The target was an S24 family peptidase from Allobaculum mucilyticum.

Target sequence: MKLNEMKYEMLEVVDDGNLSQLDVFVLKIEDWQFEPFFKKGDFLLFTRQNDIEIGQLGVYLKGDRFFIKQKGNGILRSLNVNIPDEPLTADWECIGKFYGKAQLPQ

Starting minibinder sequence: MSFTEELREAIVRLVRRINPDADRRRRRAFEREVERMDLEDLLLELALALEIYGGSRRLGRFRFRLRRAPEPEFSRVVLFFRRRRR

Predicted starting complex, target first:
């Protein structure tokens, strides 16, 4: 996904907990490649962070695109089994840590 | 009954809880790949599944709704917080 092509929509949280105190952003899953973990149309919440721990899921920038990757030991792992691991180099910038999946009413 | 077999079962079970309605072909492809993972990959995959499962439970106490219909080309969402349960 390209940052300069992103548009926004409003996701209301009907809640008074600590969530409003966190510096969070949301990404919408736009395709099937994250199954079986996430479905197209899912909304994922991330806290704004510049680093995450091994095993955690985050958002990384490379060039003008962002990616959802799991941090491994010196590597970034994709949720898509068909995409190989990549070395975690200076080309990758962490911008957020996975916080959870928003559950919409159904 | 090896440790890696237990990890594979735990991963598959967690992912089925995360997304019970996953596409069957993609679920099968995932499960086949889990069978081929070595121990290091299985530990990372379990950590991933736990992270996603735990996050879903963490957010399960909050209620969300769209304030307007999403456009097909939207790739970003901005949170709007409502402070009260009145």

All structures and binding changes here were predicted by a computational model, not measured.

The first step was Arg65Leu, in the binder's first strand. Arg65 paired its backbone with target Glu12, formed a salt bridge to the same residue and lay against target Val14. The edit was predicted to be unfavorable for binding, so the starting design remained the current lead. In a shifted pose, leucine touched only target Met10, and binder Arg67 lost its backbone hydrogen bond to that methionine. The charge pair had probably helped keep the two strands aligned.

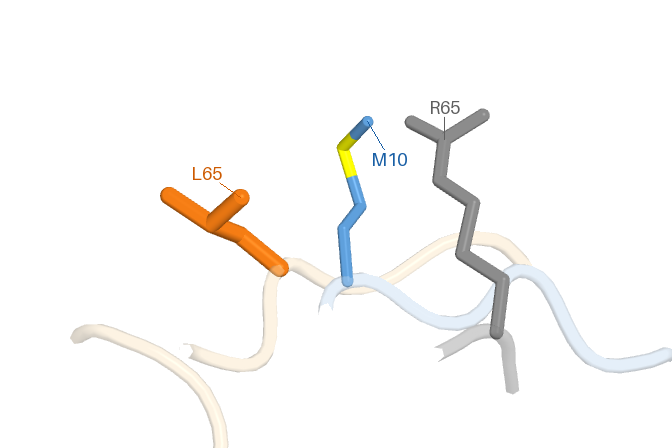
Arg65Leu near target Met10, with the old binder laid onto the new pose, the old side chain gray, the new one orange and the target residue blue. In every panel, a dashed line is a polar contact in that particular model; the description keeps to bonds found in a majority of the models.

Next came Arg83Tyr, in the binder's second strand, where the arginine only grazed target Asp16. The variant's predicted affinity for the target decreased, and the edit was dropped. Tyrosine found no steady partner, the pose moved, and binder Phe64 parted from target Leu19. Losing a loose attraction to the aspartate may have mattered, but so faint a contact explained little.

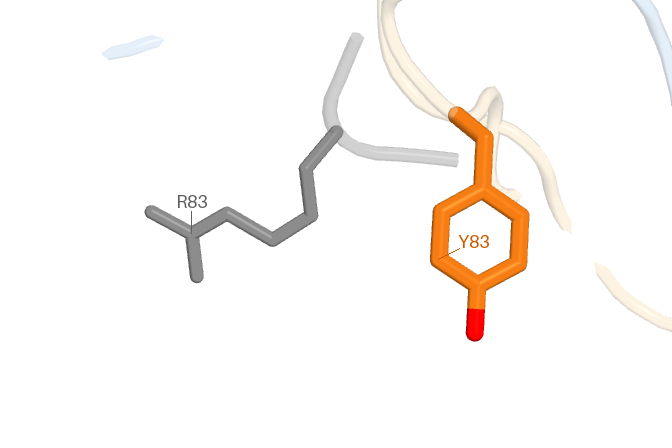
Arg83Tyr, with the old binder laid onto the new pose and no target residue near enough to draw.

Ser56Asn changed a residue in the binder's third helix that just reached target Lys101 and Gln103. Computationally, the binder carrying Ser56Asn bound more favorably than the current lead, and it took over that role. As the pose adjusted, asparagine settled against target Lys101 and hydrogen-bonded to its backbone. The longer amide side chain likely spanned a gap that serine's hydroxyl could not.

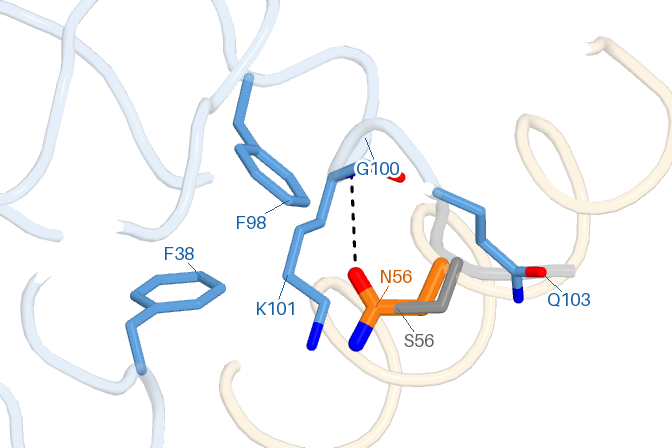
Ser56Asn among target Phe38, Phe98, Gly100, Lys101 and Gln103.

With Asn56 in place, the following step evaluated Phe64Ile in the binder's first strand. The phenylalanine ring sat among target Leu11, Val13, Leu19, Leu45, Ala102 and Gln103. This binder was predicted to bind more weakly than the current lead and was set aside. In an altered pose, isoleucine held on to target Leu11, Val13 and Ala102 but missed the rest. Though still hydrophobic, it was apparently too small to cover this broad patch.

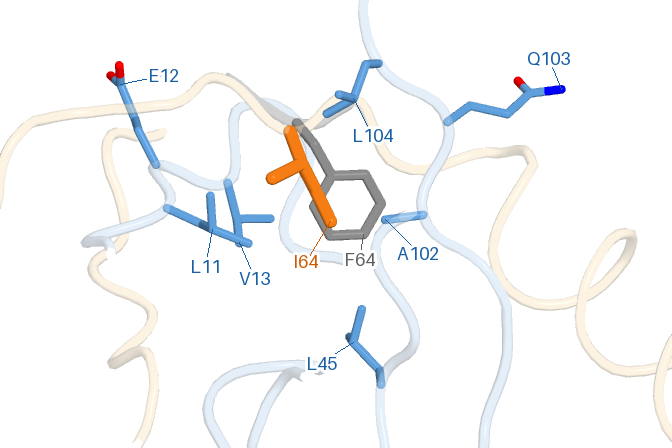
Phe64Ile with target Leu11, Val13, Leu45, Ala102 and Gln103.

Ile52Pro replaced a residue in the binder's third helix that nestled against target Phe37, Phe38 and Leu57. The computed verdict was a severely impaired binder, and Ile52 stayed. The variant could not be placed on the target with confidence, so its contacts were unknown. Proline lacks the backbone hydrogen that a helix needs, and it may have distorted the helix while also removing a well-fitted side chain.

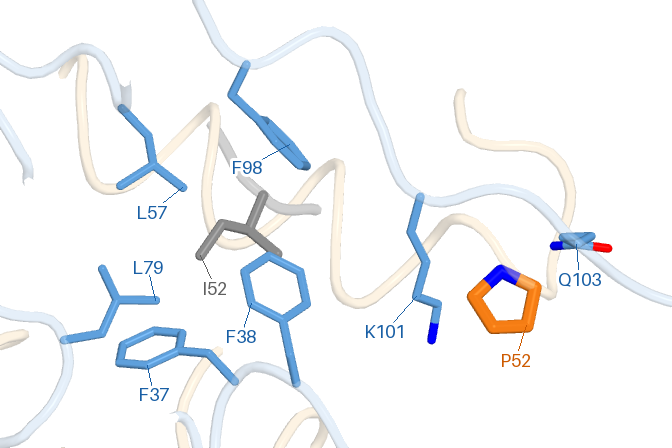
Ile52Pro laid onto the earlier design's pose, near target Phe37, Phe38, Leu57 and Phe98.

Ile52Met put a different side chain in place of the same binder isoleucine, facing the same hydrophobic cluster. It was predicted to be highly unfavorable for binding and was discarded. Again, no reliable pose emerged. Since methionine is nonpolar and at home in helices, helix breaking alone could not readily account for both results. The site more likely depended on isoleucine's compact, branched shape.

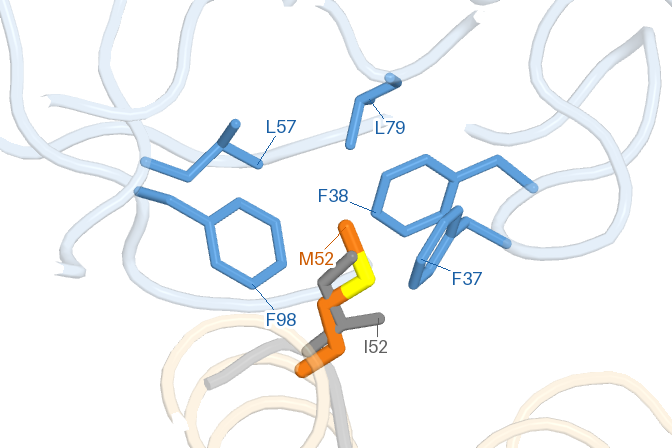
Ile52Met with target Phe37, Phe38, Leu57, Leu79 and Phe98.

Earlier in that binder helix, Glu45Thr replaced a glutamate that formed a salt bridge with target Arg77. The variant's modelled affinity was roughly maintained, and the current lead kept Glu45. The pose shifted, and threonine hydrogen-bonded to the same arginine, as did the backbone of binder Asp41. These neutral polar contacts may have made up for the lost charge pair.

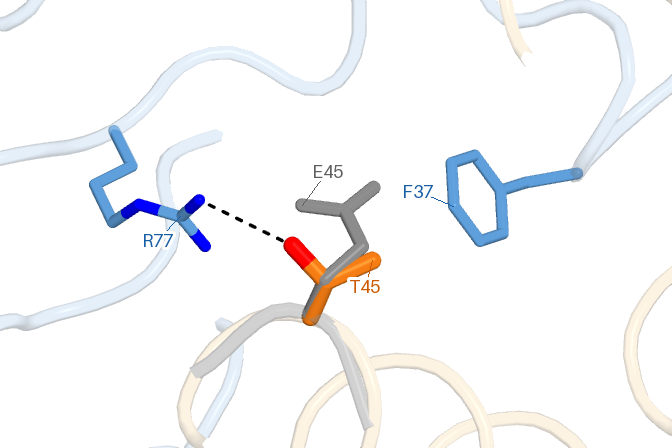
Glu45Thr beside target Phe37 and Arg77.

Arg85Gly removed a side chain from the binder's tail that only brushed the target's Arg65. In the calculation, this binder bound comparably to the current lead, and the edit was not retained. Glycine made no lasting contact with the target. Although the pose moved, the tail arginine had apparently contributed little.

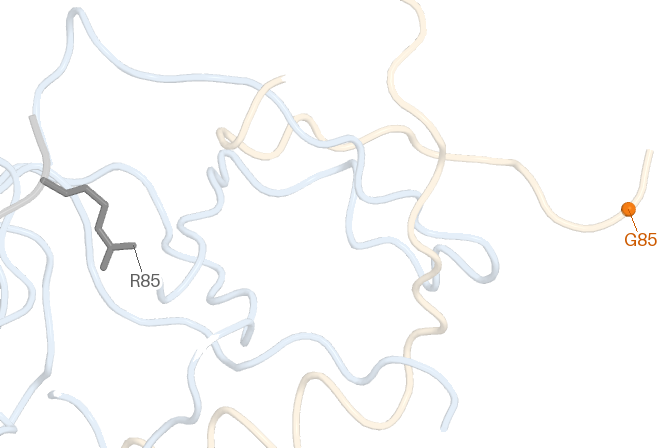
Arg85Gly, with the old binder superimposed on the new pose and no target residue in drawing range.

The next step evaluated Arg26His in the binder's second helix. Arg26 rested against target Trp32 and Glu35 and hydrogen-bonded to the tryptophan's backbone. This binder was predicted to bind more strongly, and it became the current lead, carrying Arg26His/Ser56Asn. Histidine kept both neighbors without the hydrogen bond, while binder Asn19 traded contacts with target Glu35 and Lys39 for one with Phe37. A compact ring may have offered similar packing at less cost than ordering a long, flexible arginine.

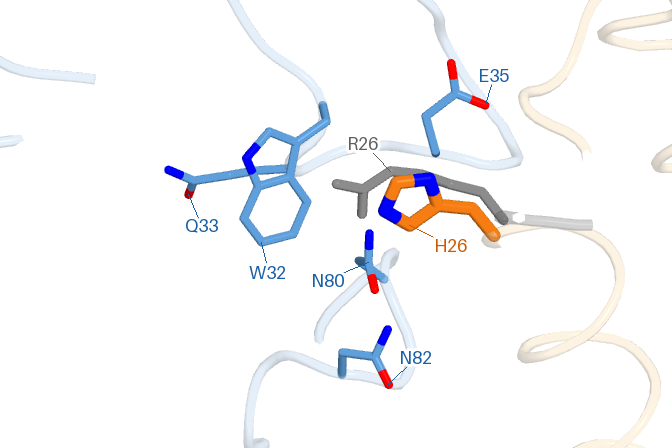
Arg26His with target Trp32, Gln33, Glu35, Asn80 and Asn82.

Leu48Trp enlarged a residue in the binder's third helix that touched target Phe37, Leu57 and Gln70. The predicted verdict was a greatly impaired binder, so leucine was kept. Tryptophan reached target Arg77, Ser78 and Leu79 but left Phe37, and binder Asp41 lost its salt bridge to target Arg77. The bulky ring probably could not fit where leucine had, and touching more residues did not compensate.

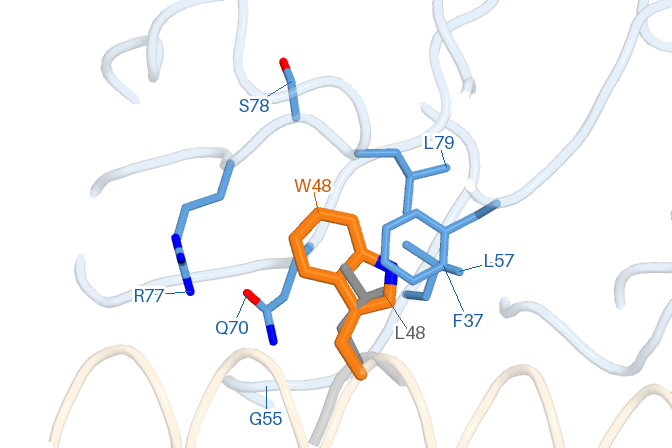
Leu48Trp among target Phe37, Leu57, Gln70, Arg77, Ser78 and Leu79.

Phe30Met, in the binder's second helix, replaced a ring that lay against target Pro36 and Phe37. The edit was computed to be strongly unfavorable for binding and was rejected. Methionine touched target Pro36 and Val81 but not Phe37, and the salt bridge from binder Asp41 disappeared again. A flat aromatic face suits both proline and phenylalanine, and a flexible chain was presumably a poor substitute.

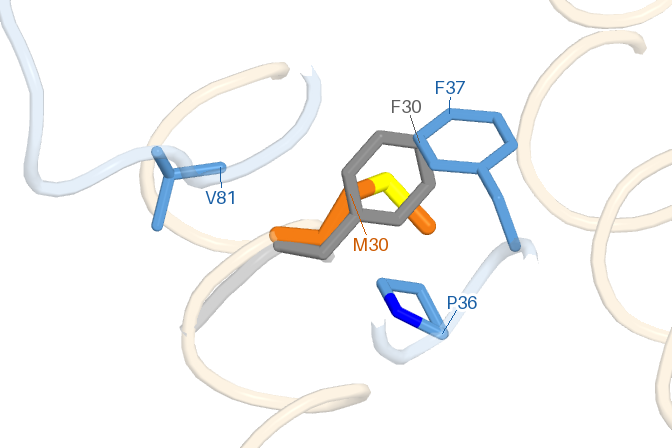
Phe30Met with target Pro36, Phe37 and Val81.

Ala47Gly took a methyl group from the binder's third helix, where it had skimmed target Gly55 and Gln70. Predicted affinity for the target was essentially maintained, and the current lead stood. Glycine remained in faint contact with target Gly55. The bridge between binder Asp41 and target Arg77 was lost here too, which suggested that its loss alone had not caused the large drops in the previous two steps.

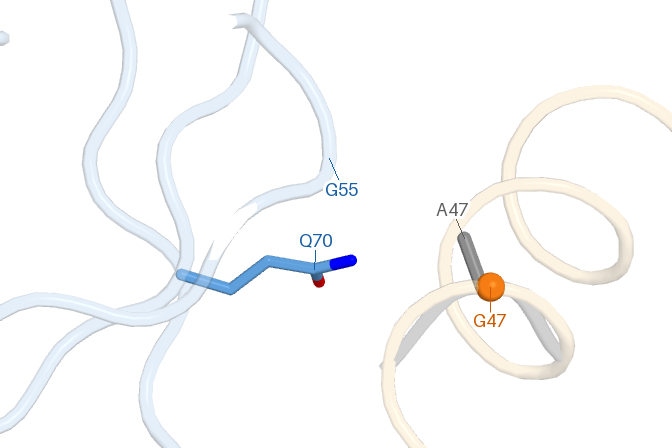
Ala47Gly beside target Gly55 and Gln70.

Arg84Gln altered a position in the binder's second strand that had no stable partner on the target. Computationally, the variant bound on a par with the current lead and was not carried forward. Glutamine was equally unengaged, so the charge at this position probably mattered little.

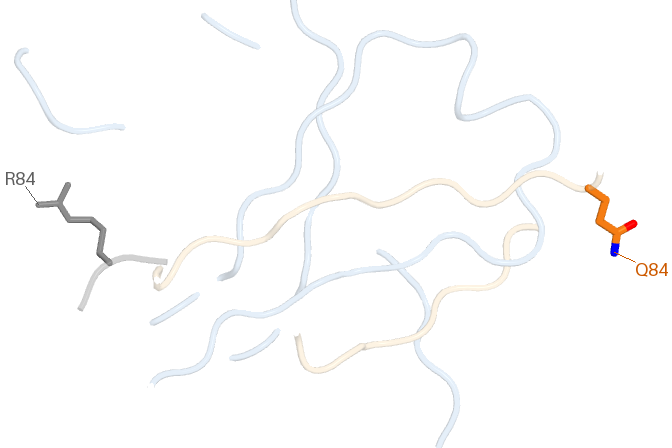
Arg84Gln, with the old binder laid onto the new pose and no target residue close enough to show.

Ala69Val was then evaluated in the loop after the binder's first strand, where alanine lightly touched target Met10. This binder was expected to bind about as strongly as the current lead, which stayed unchanged. Valine made fuller contact with that methionine, and its backbone hydrogen-bonded to the backbone of target Tyr8. The added contacts brought no clear benefit, perhaps because holding the loop in place had its own cost.

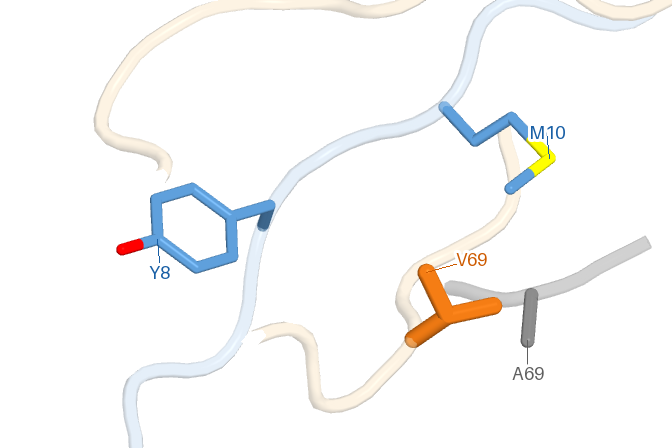
Ala69Val with target Tyr8 and Met10.

Arg82Ser shortened a residue in the binder's second strand that had no persistent target contact in the current lead. The modelled verdict was an equivalent binder, and the edit was left out. Serine came only marginally within reach of target Val13, Val14 and Asp15. Neither side chain seemed to bear much of the interface.

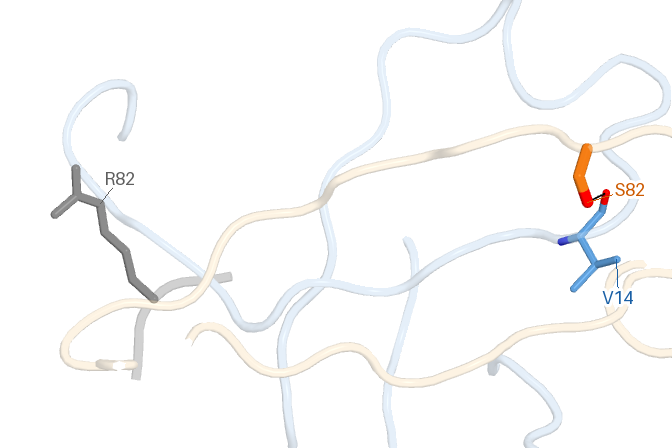
Arg82Ser near target Val14, with the old binder overlaid on the new pose.

Asn19Gln lengthened a residue in the loop after the binder's first helix. The asparagine hydrogen-bonded to the backbone of target Pro36 and leaned on target Phe37. The edit was predicted to be neutral for binding and was not adopted. Glutamine instead lay against target Lys39, which also gained a hydrogen bond from the backbone of binder Asp21. The new contacts plausibly balanced the lost ones.

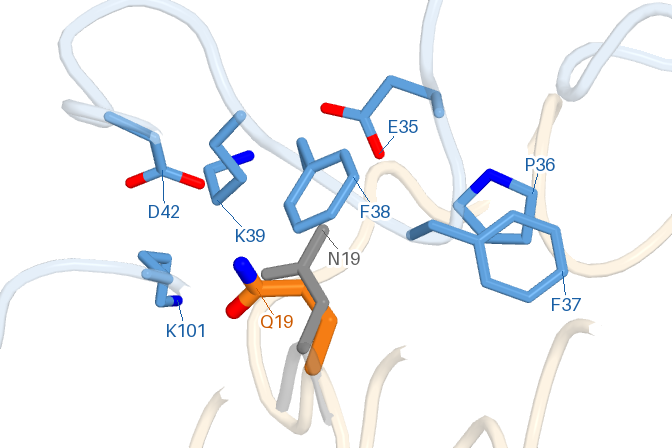
Asn19Gln with target Glu35, Pro36, Phe37, Phe38 and Lys39.

In the same binder loop, Ala22Val replaced an alanine that sat against target Pro36. The variant's predicted affinity decreased sharply, and alanine was retained. Valine touched both target Glu35 and Pro36, but binder Ile18 and Asn19 no longer packed against target Phe37, and binder Ile52 lost target Phe98. New hydrogen bonds formed nearby, yet the extra bulk probably nudged the loop away from its hydrophobic contacts.

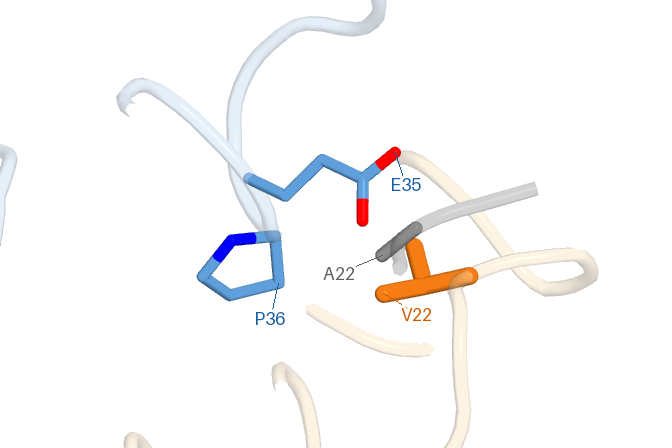
Ala22Val beside target Glu35 and Pro36.

The best design overall carried Arg26His/Ser56Asn. It was predicted to bind far better than the starting design, and its interface was modelled with confidence.

Final sequence: MSFTEELREAIVRLVRRINPDADRRHRRAFEREVERMDLEDLLLELALALEIYGGNRRLGRFRFRLRRAPEPEFSRVVLFFRRRRR

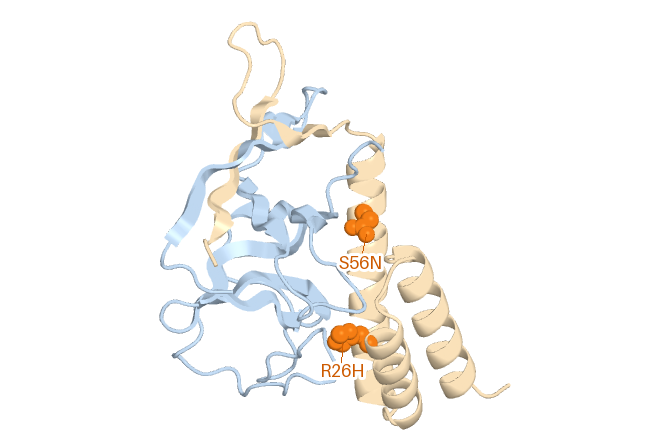
The final complex, with the target pale blue, the binder pale orange and the side chains from Arg26His/Ser56Asn as orange spheres.

Taken together, the predictions favored a close hydrophobic fit around target Pro36, Phe37, Phe38 and Leu57. On the binder, that meant a small Ala22, an aromatic Phe30, a medium-sized Leu48 and a branched Ile52. Along the target strand from Met10 to Val13, they favored backbone pairing, with binder Phe64 covering the adjoining hydrophobic patch and binder Arg65 meeting the charge of target Glu12. The predicted gains came from polar positions beside these anchors: an asparagine at binder position 56 that reached the backbone of target Lys101, and a histidine at binder position 26 against target Trp32 and Glu35.

The changes to avoid were resizing or reshaping the hydrophobic anchors, putting proline at binder position 52, and replacing binder Arg65 with leucine or Arg83 with tyrosine. Binder positions 19, 45, 47, 69, 82, 84 and 85 tolerated the edits tried without clear benefit. Above all, the predictions favored preserving the fit around target Phe37 over simply adding contacts.